# Fitting a helical minibinder to a DUF4440 protein

The starting design is a 94-residue minibinder that lays its third and fourth helices along a helix near the N-terminus of its target, a bacterial DUF4440 domain-containing protein. However plausible they look, the structures and binding effects described here are predictions, and none has been measured.

Target sequence: MQQSEPSPADVAVLIALEEAMWRAETRFDPKFMQQHLAADFIELGRSGRRYSRAQCLAAPPQTIGCRLPLSNLELRLLDADTAQLLYDSIVTRETGELEYTHRSSLWTRTANGWVMRFHQGTPFVPDELNA

Starting design: SENFEKEFEENFKKLLEYLKEVAKEYGVELDEKTLKRFKALFRPLLKYMMDEGFENVDFKDFQKEFQKVLKEHPGNILVTSIFAIAFAKWLREQ

In silico complex, binder last:
Amino acid sequence: MQQSEPSPADVAVLIALEEAMWRAETRFDPKFMQQHLAADFIELGRSGRRYSRAQCLAAPPQTIGCRLPLSNLELRLLDADTAQLLYDSIVTRETGELEYTHRSSLWTRTANGWVMRFHQGTPFVPDELNA
Amino acid sequence: SENFEKEFEENFKKLLEYLKEVAKEYGVELDEKTLKRFKALFRPLLKYMMDEGFENVDFKDFQKEFQKVLKEHPGNILVTSIFAIAFAKWLREQ
Repeated sequence: MQQSEPSPADVAVLIALEEAMWRAETRFDPKFMQQHLAADFIELGRSGRRYSRAQCLAAPPQTIGCRLPLSNLELRLLDADTAQLLYDSIVTRETGELEYTHRSSLWTRTANGWVMRFHQGTPFVPDELNA
Repeated sequence: SENFEKEFEENFKKLLEYLKEVAKEYGVELDEKTLKRFKALFRPLLKYMMDEGFENVDFKDFQKEFQKVLKEHPGNILVTSIFAIAFAKWLREQ
């Protein structure tokens, strides 16, 4: 039987790294991003656009109005060196409207720590707004 | 117990070594006020883990308590991320 439950150490580091991707101080720090994005990183953004590592690194600094801690966060070890984080992001737009997105991130463990290899956002409208 | 305080101080001293290493890697200065604040915030979590035995900790309960600590630390997110990374490195050695 293969153990698939994350350790407290894995929980701590992966949550910290994912949340750091949602704060301007770390998201737009070149050293942090270069260390924690895999060389072959790909994002499928909530807009439907595909972004490369280079495009994510080149993004101009801006505020990120994401609610923290991340909502509905689930961490799944797919194997000893591969983790998936599932959660909802809630971002306040410039208009004041709330933007809801289902998020999936795939992380792999390297000798130098965890790196994000894949991120995807899928827009949704919460049930209380659809009622 | 009276032995908890001694053990907690020994554990936190080791955690502080990891914290200094990670902070240096990111070019961040840590003042004594910030360290005292994080020590106080991590104390209930570390006590829980020490009481259970680190190998016996329920990871879902740990996640909930860890996210509370991250939320309770206002202000400097880079410092919070540094603490979380150092904490993870220290936990791996336990």

From binder helix 3, Phe62, Gln63 and Phe66 cover a stripe formed by the target's Pro8, Val11, Ala12 and Ile15. From helix 4, Ala88 meets target Ala9 and Val13, while Ile77 and Leu78 lie farther along, by target Arg23, Glu25 and Thr26. Each variant carries one binder mutation and is compared with the template, meaning the best design so far.

## Helices 3 and 4 along the target helix

What happens with tyrosine in place of Ala84, on binder helix 4? The mutation is predicted to be strongly deleterious. Alanine only grazes target Ala12 and Ala16, and with tyrosine no reliable bound arrangement emerges. Light contact need not mean spare room: the helices probably pass too close here to admit a ring, and the template keeps alanine.

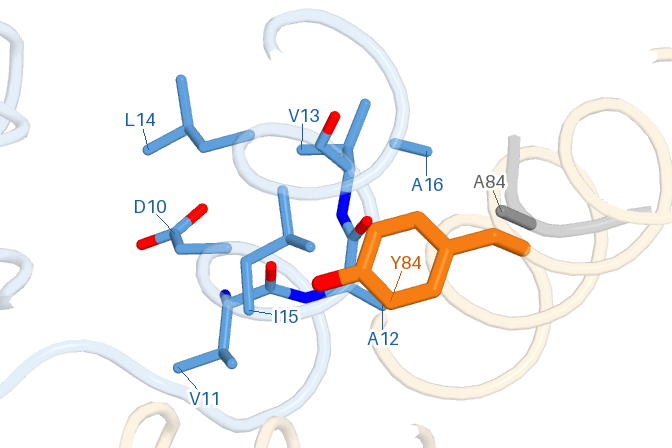
Tyrosine (orange) in place of Ala84 (gray), laid onto the template's pose, with target residues including Ala12, Val13 and Ala16 in blue. Throughout, dashed lines are the polar contacts of just the one model drawn; some don't hold up in repeat predictions, and the text doesn't count them.

What about valine in place of Ala88, one turn along? This too is predicted to be strongly deleterious, and is set aside. Alanine nestles against target Ala9 and Val13, whereas the variant cannot be placed with confidence. Valine branches right beside the backbone, which may hold the helices apart.

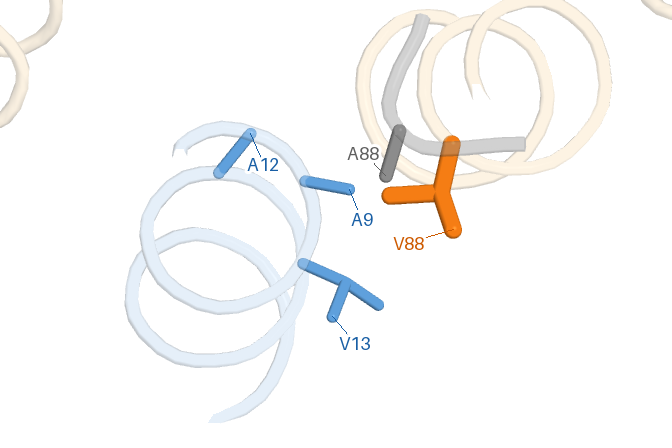
Valine in place of Ala88, with target Ala9, Ala12 and Val13.

On helix 3, how does methionine in place of Leu70 fare? It is predicted to be neutral, so leucine stays. Leucine brushes target Ile15 and Glu19, and methionine makes no lasting contact, although binder Phe66 now reaches Ile15. This marginal position seems to accept either nonpolar chain.

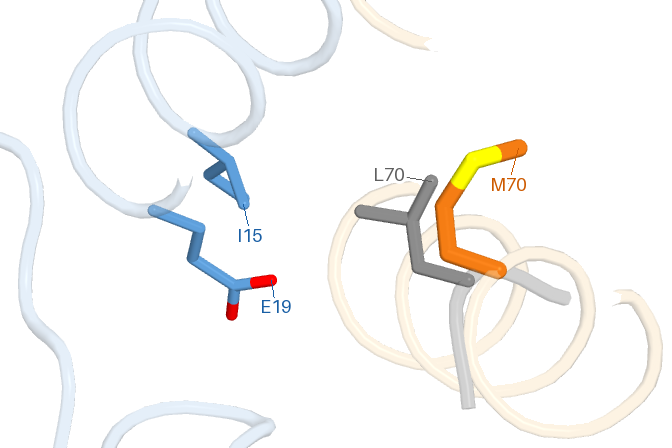
Methionine in place of Leu70, with target Ile15 and Glu19.

What does valine in place of Phe62 do, earlier on the same helix? The effect is predicted to be strongly deleterious. The ring spans target Pro8, Val11 and Ala12, and without it no convincing complex forms. Valine is hydrophobic but presumably too short to cover that patch, so phenylalanine remains.

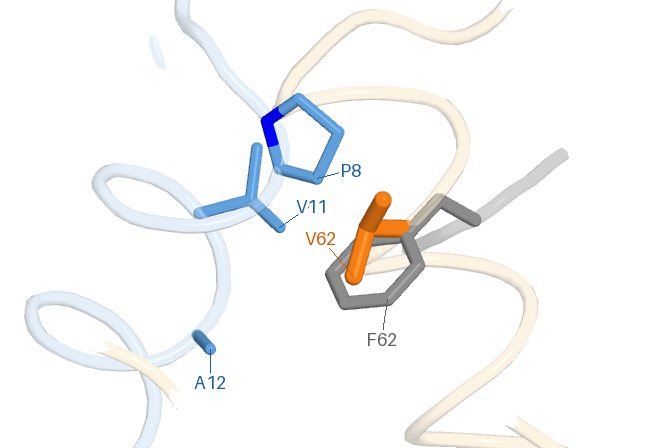
Valine in place of Phe62, laid onto the template's pose beside target Pro8, Val11 and Ala12.

And phenylalanine in place of Gln67, also on helix 3? This variant is predicted to be strongly deleterious and is dropped. Glutamine lies between Ile15 on the target helix and Pro69 on a target loop, but the variant has no dependable position. A rigid ring may fit poorly where a slim chain can bend and keep its polar tip hydrated.

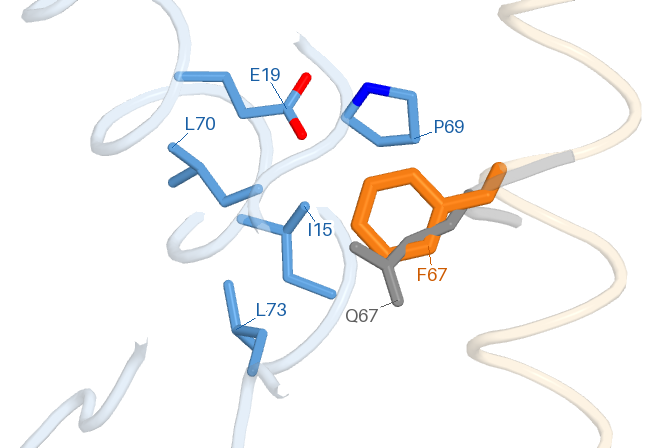
Phenylalanine in place of Gln67, with target Ile15, Glu19, Pro69, Leu70 and Leu73.

Back on helix 4, what follows from tryptophan in place of Ala84? It is predicted to be strongly deleterious. Alanine's slight contact with target Ala12 and Ala16 gives way to an uncertain complex. As with tyrosine, crowding is the likely cause, and alanine stays.

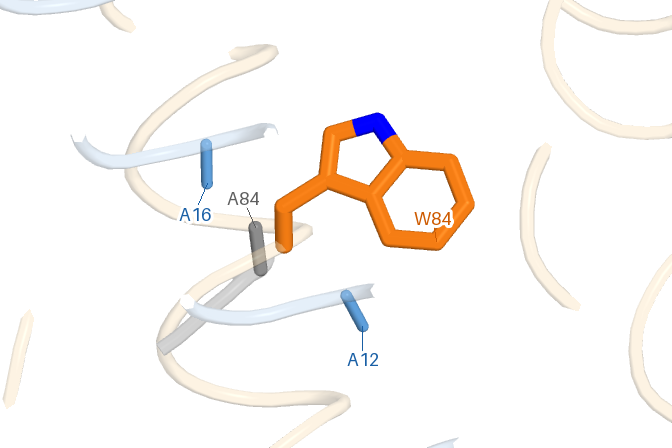
Tryptophan in place of Ala84, with target Ala12 and Ala16.

How does the binder respond to histidine in place of Phe62? The mutation is predicted to be strongly deleterious and is not kept. Where phenylalanine covers target Pro8, Val11 and Ala12, the smaller, more polar ring yields no trustworthy arrangement. Together with valine, this suggests that the patch needs both size and hydrophobicity.

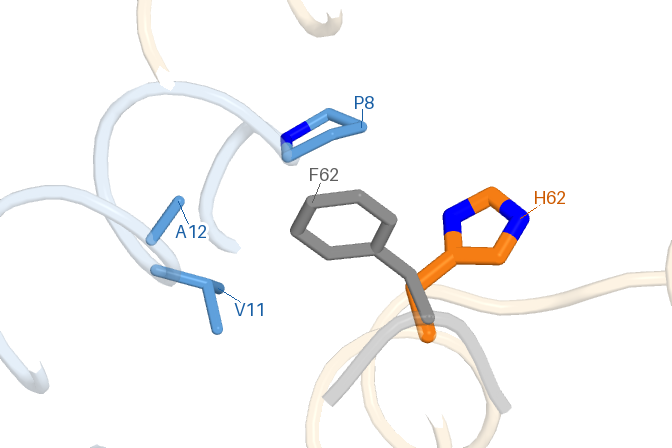
Histidine in place of Phe62, with target Pro8, Val11 and Ala12.

What of histidine in place of Leu70? It is predicted to be deleterious, so the template is unchanged. Leucine only skims target Ile15 and Glu19, while histidine forms hydrogen bonds to target Glu19 and Arg23. Such bonds compete with water, and they may not repay the loss of the nonpolar character that leucine and methionine share.

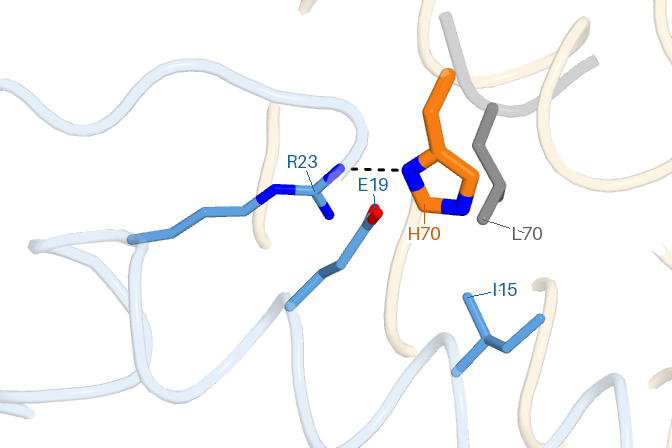
Histidine in place of Leu70, with target Ile15, Glu19 and Arg23.

In the middle of helix 3, what comes of isoleucine in place of Phe66? The result is predicted to be strongly deleterious. Phenylalanine rests on target Ala12, and the variant finds no clear footing. Because alanine projects so little, the binder probably has to supply the bulk here, and the ring is retained.

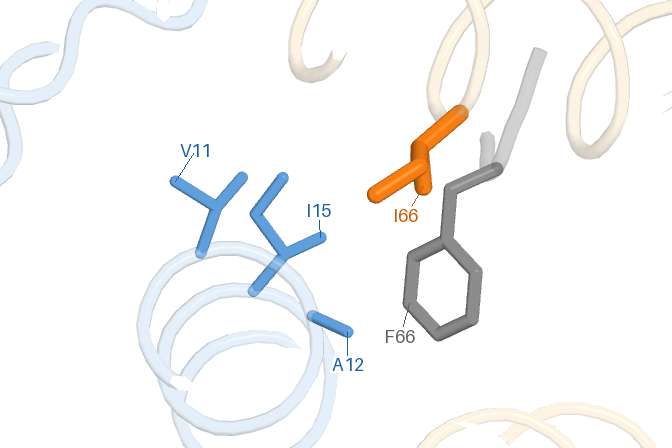
Isoleucine in place of Phe66, with target Val11, Ala12 and Ile15.

How does leucine in place of Phe66 compare with the template? It is likewise predicted to be strongly deleterious and is discarded. With the ring gone from target Ala12, the complex is again poorly defined. Leucine suits helices well, so the shared problem is more likely lost reach and flat surface than isoleucine's branching.

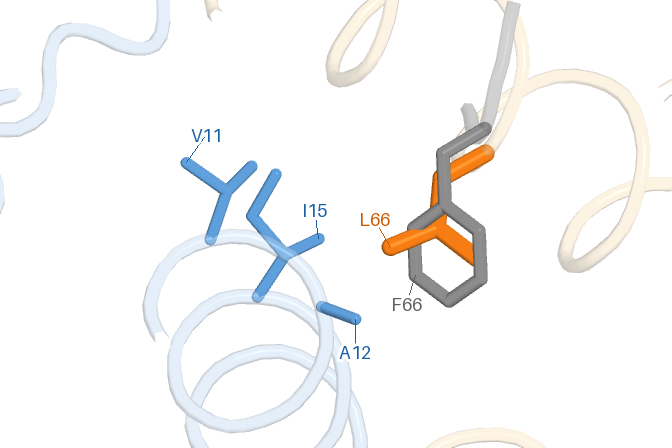
Leucine in place of Phe66, with target Val11, Ala12 and Ile15.

## Around the target's N-terminus

On binder helix 2, what is the effect of phenylalanine in place of Met49? It is predicted to be beneficial, and this variant becomes the template. Both side chains touch target Pro8. Elsewhere, binder Phe66 gains target Ile15 and binder Arg92 gains target Ala9, while binder Val57 and Ala88 lose target Pro8 and Val13, respectively. These mixed shifts do not clearly explain the gain.

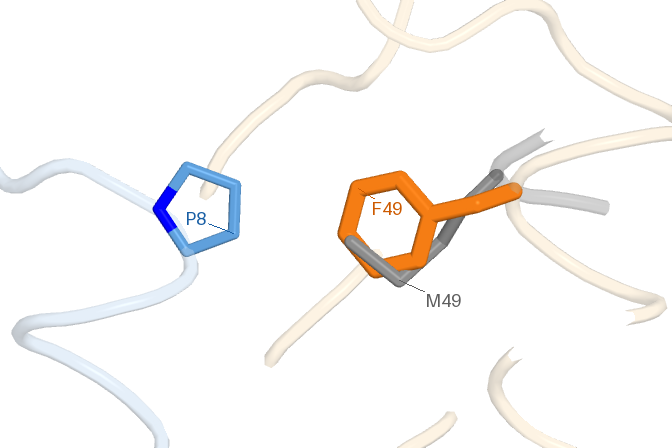
Phenylalanine in place of Met49, with target Pro8.

What happens with serine in place of Phe59, at the start of helix 3? The mutation is predicted to be strongly beneficial and joins Phe49 in the template. Phenylalanine leans on target Glu5, Pro6 and Val11, whereas serine hydrogen-bonds to the backbone of Pro6. A close approach of like charges, binder Asp58 and target Glu5, also disappears in this model. A small polar residue may suit this loop better, letting it settle without having to accommodate a ring.

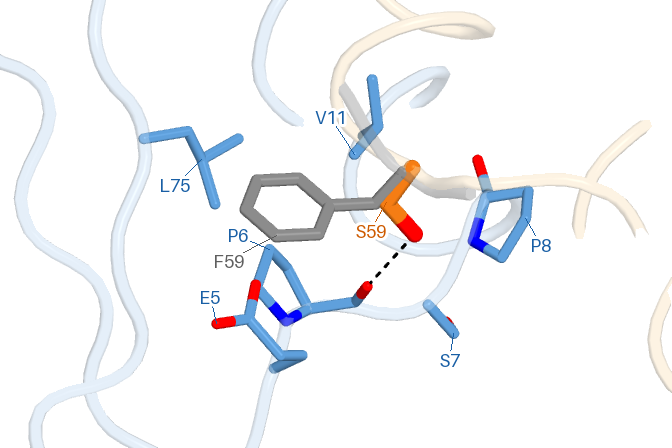
Serine in place of Phe59, with target residues including Glu5, Pro6 and Val11.

## From the end of helix 3 into helix 4

What does glutamine in place of Lys71 do? It is predicted to be neutral, and lysine stays. Either residue lies against target Pro69, while the variant adds contact between binder Ser59 and target Pro6 and loses packing between binder Gln63 and target Leu73. The positive charge appears to matter little beside this proline.

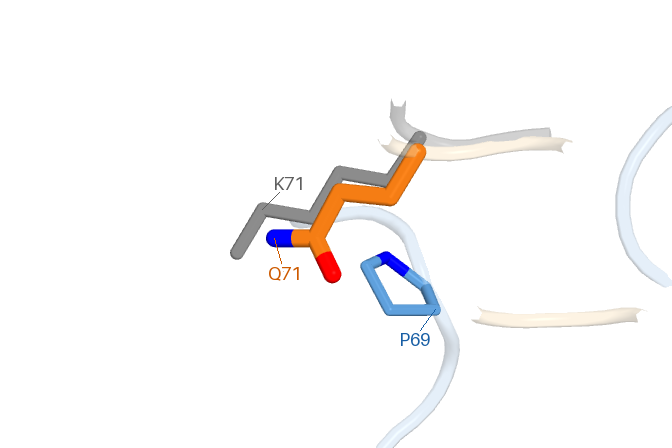
Glutamine in place of Lys71, with target Pro69.

And lysine in place of Leu78, early in helix 4? This is also predicted to be neutral, so leucine is kept. Lysine preserves leucine's contact with target Thr26 and adds a salt bridge to target Asp29, while binder Tyr26 loses packing against target His36. A salt bridge at the rim may barely repay the cost of drawing its charges away from water.

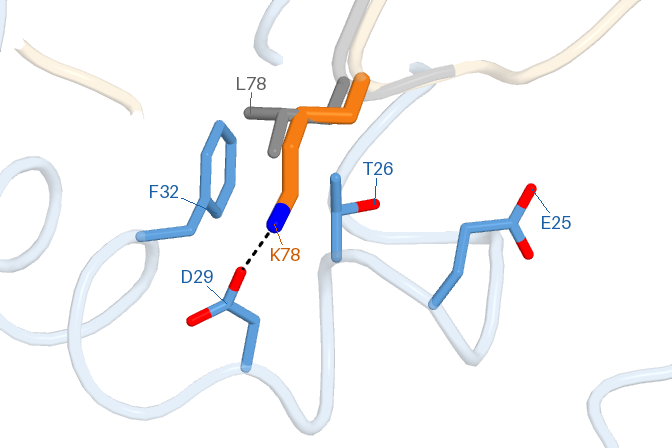
Lysine in place of Leu78, with target Glu25, Thr26, Asp29 and Phe32.

How does arginine in place of Ala84 fare? The variant is predicted to be strongly deleterious and goes no further. In this template alanine lightly touches target Ala12, Val13 and Ala16, and arginine leaves the binder without a credible placement. A flexible, charged chain fares like the aromatic rings, which points to size as the common problem.

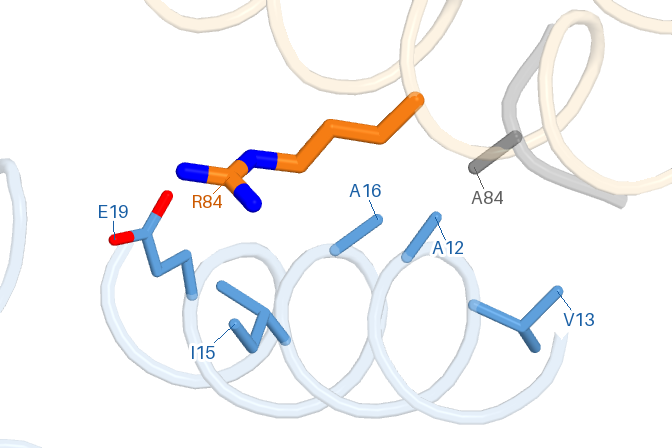
Arginine in place of Ala84, with target Ala12, Val13, Ile15, Ala16 and Glu19.

One turn earlier, what comes of valine in place of Ser81? It is predicted to be beneficial and enters the template. Serine scarcely reaches target Ala16, Leu17, Ala20 and Phe32, whereas valine sits firmly against Ala16, Leu17 and Phe32. Binder Ile77 gains target Glu19, and binder Leu78 gains target Phe32. Binder Tyr26 gives up packing with target His36 and adds a hydrogen bond to target Gln35. Valine probably fills a hydrophobic hollow that serine's hydroxyl matches poorly.

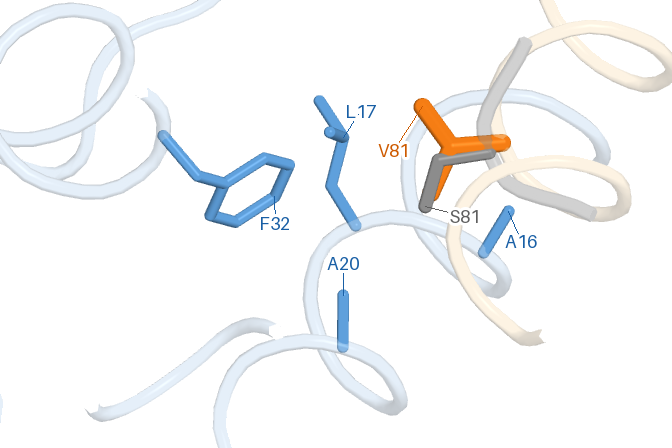
Valine in place of Ser81, with target Ala16, Leu17, Ala20 and Phe32.

## Contacts from helices 1 and 2

What follows from arginine in place of Phe49? The mutation is predicted to be neutral, and phenylalanine remains. The ring's contact with target Pro8 goes, and arginine finds no regular partner. Binder Ser59 moves its hydrogen bond from target Pro6 to Glu5 while resting against Pro6, and binder Phe87 takes over from Phe62 at target Ala12. A ring against Pro8 therefore seems dispensable at position 49, at least in this template.

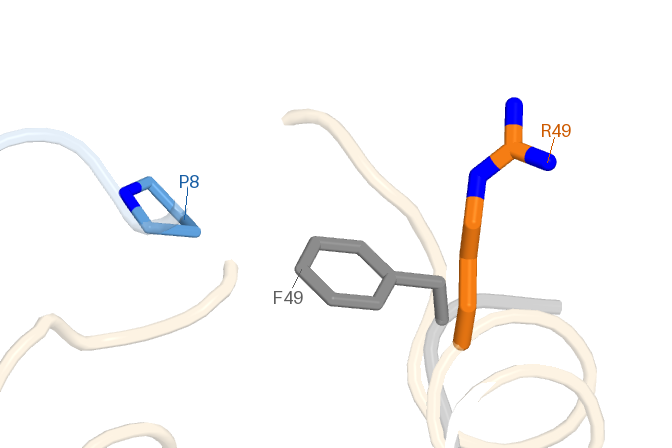
Arginine in place of Phe49, with target Pro8.

On helix 1, what about valine in place of Tyr26? It is predicted to be neutral, leaving tyrosine in the template. Tyrosine lies against target Phe32 and Gln35 and hydrogen-bonds to Gln35 and His36. Valine instead makes a backbone hydrogen bond with target Lys31, and binder Leu78 loses target Phe32. Tyrosine's contacts may contribute little, or the new bond may offset their loss.

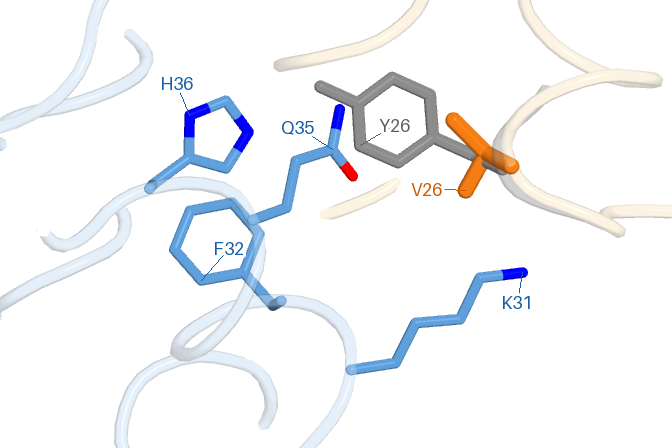
Valine in place of Tyr26, with target Lys31, Phe32, Gln35 and His36.

## The interface as a whole

The best design carries phenylalanine in place of Met49, serine in place of Phe59 and valine in place of Ser81. Relative to the start, the combination is predicted to be strongly beneficial, and its interface is modelled with confidence.

Final design: SENFEKEFEENFKKLLEYLKEVAKEYGVELDEKTLKRFKALFRPLLKYFMDEGFENVDSKDFQKEFQKVLKEHPGNILVTVIFAIAFAKWLREQ

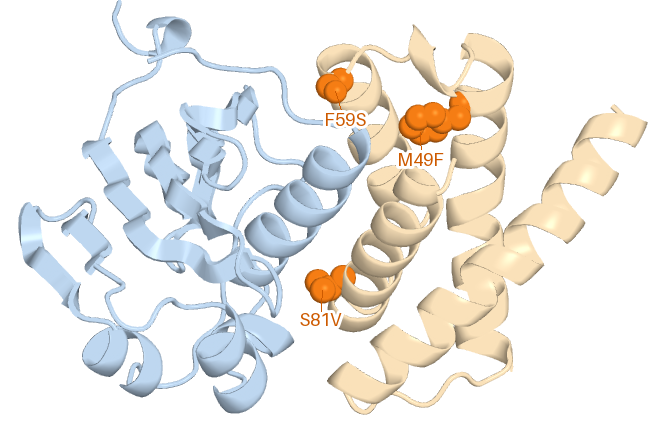
The final complex, with the target in pale blue, the binder in pale orange and the side chains that differ from the start as orange spheres.

The predictions favor a binder that matches the contours of the target helix from Pro8 to Ala20. On binder helix 3, that means large nonpolar rings at positions 62 and 66, covering target Pro8, Val11, Ala12 and Ile15, and a slender glutamine at 67, which in the final model also hydrogen-bonds to the backbone of target Leu70. On helix 4, it means alanine at 84 and 88, where space appears tight, and a compact hydrophobic residue such as valine at 81, facing target Ala16, Leu17 and Phe32. Beside the target's N-terminal loop, a small hydrogen-bonding residue is favored at binder position 59.

Binder positions 26, 71 and 78 tolerate the alternatives tried, and position 49 prefers phenylalanine to methionine but also accepts arginine. The predictions argue against added bulk at 84 or 88, smaller or more polar replacements for the central rings, phenylalanine at 59 or 67, and histidine at 70. On this target they reward a side chain that fits the available space more consistently than one that adds a hydrogen bond or salt bridge.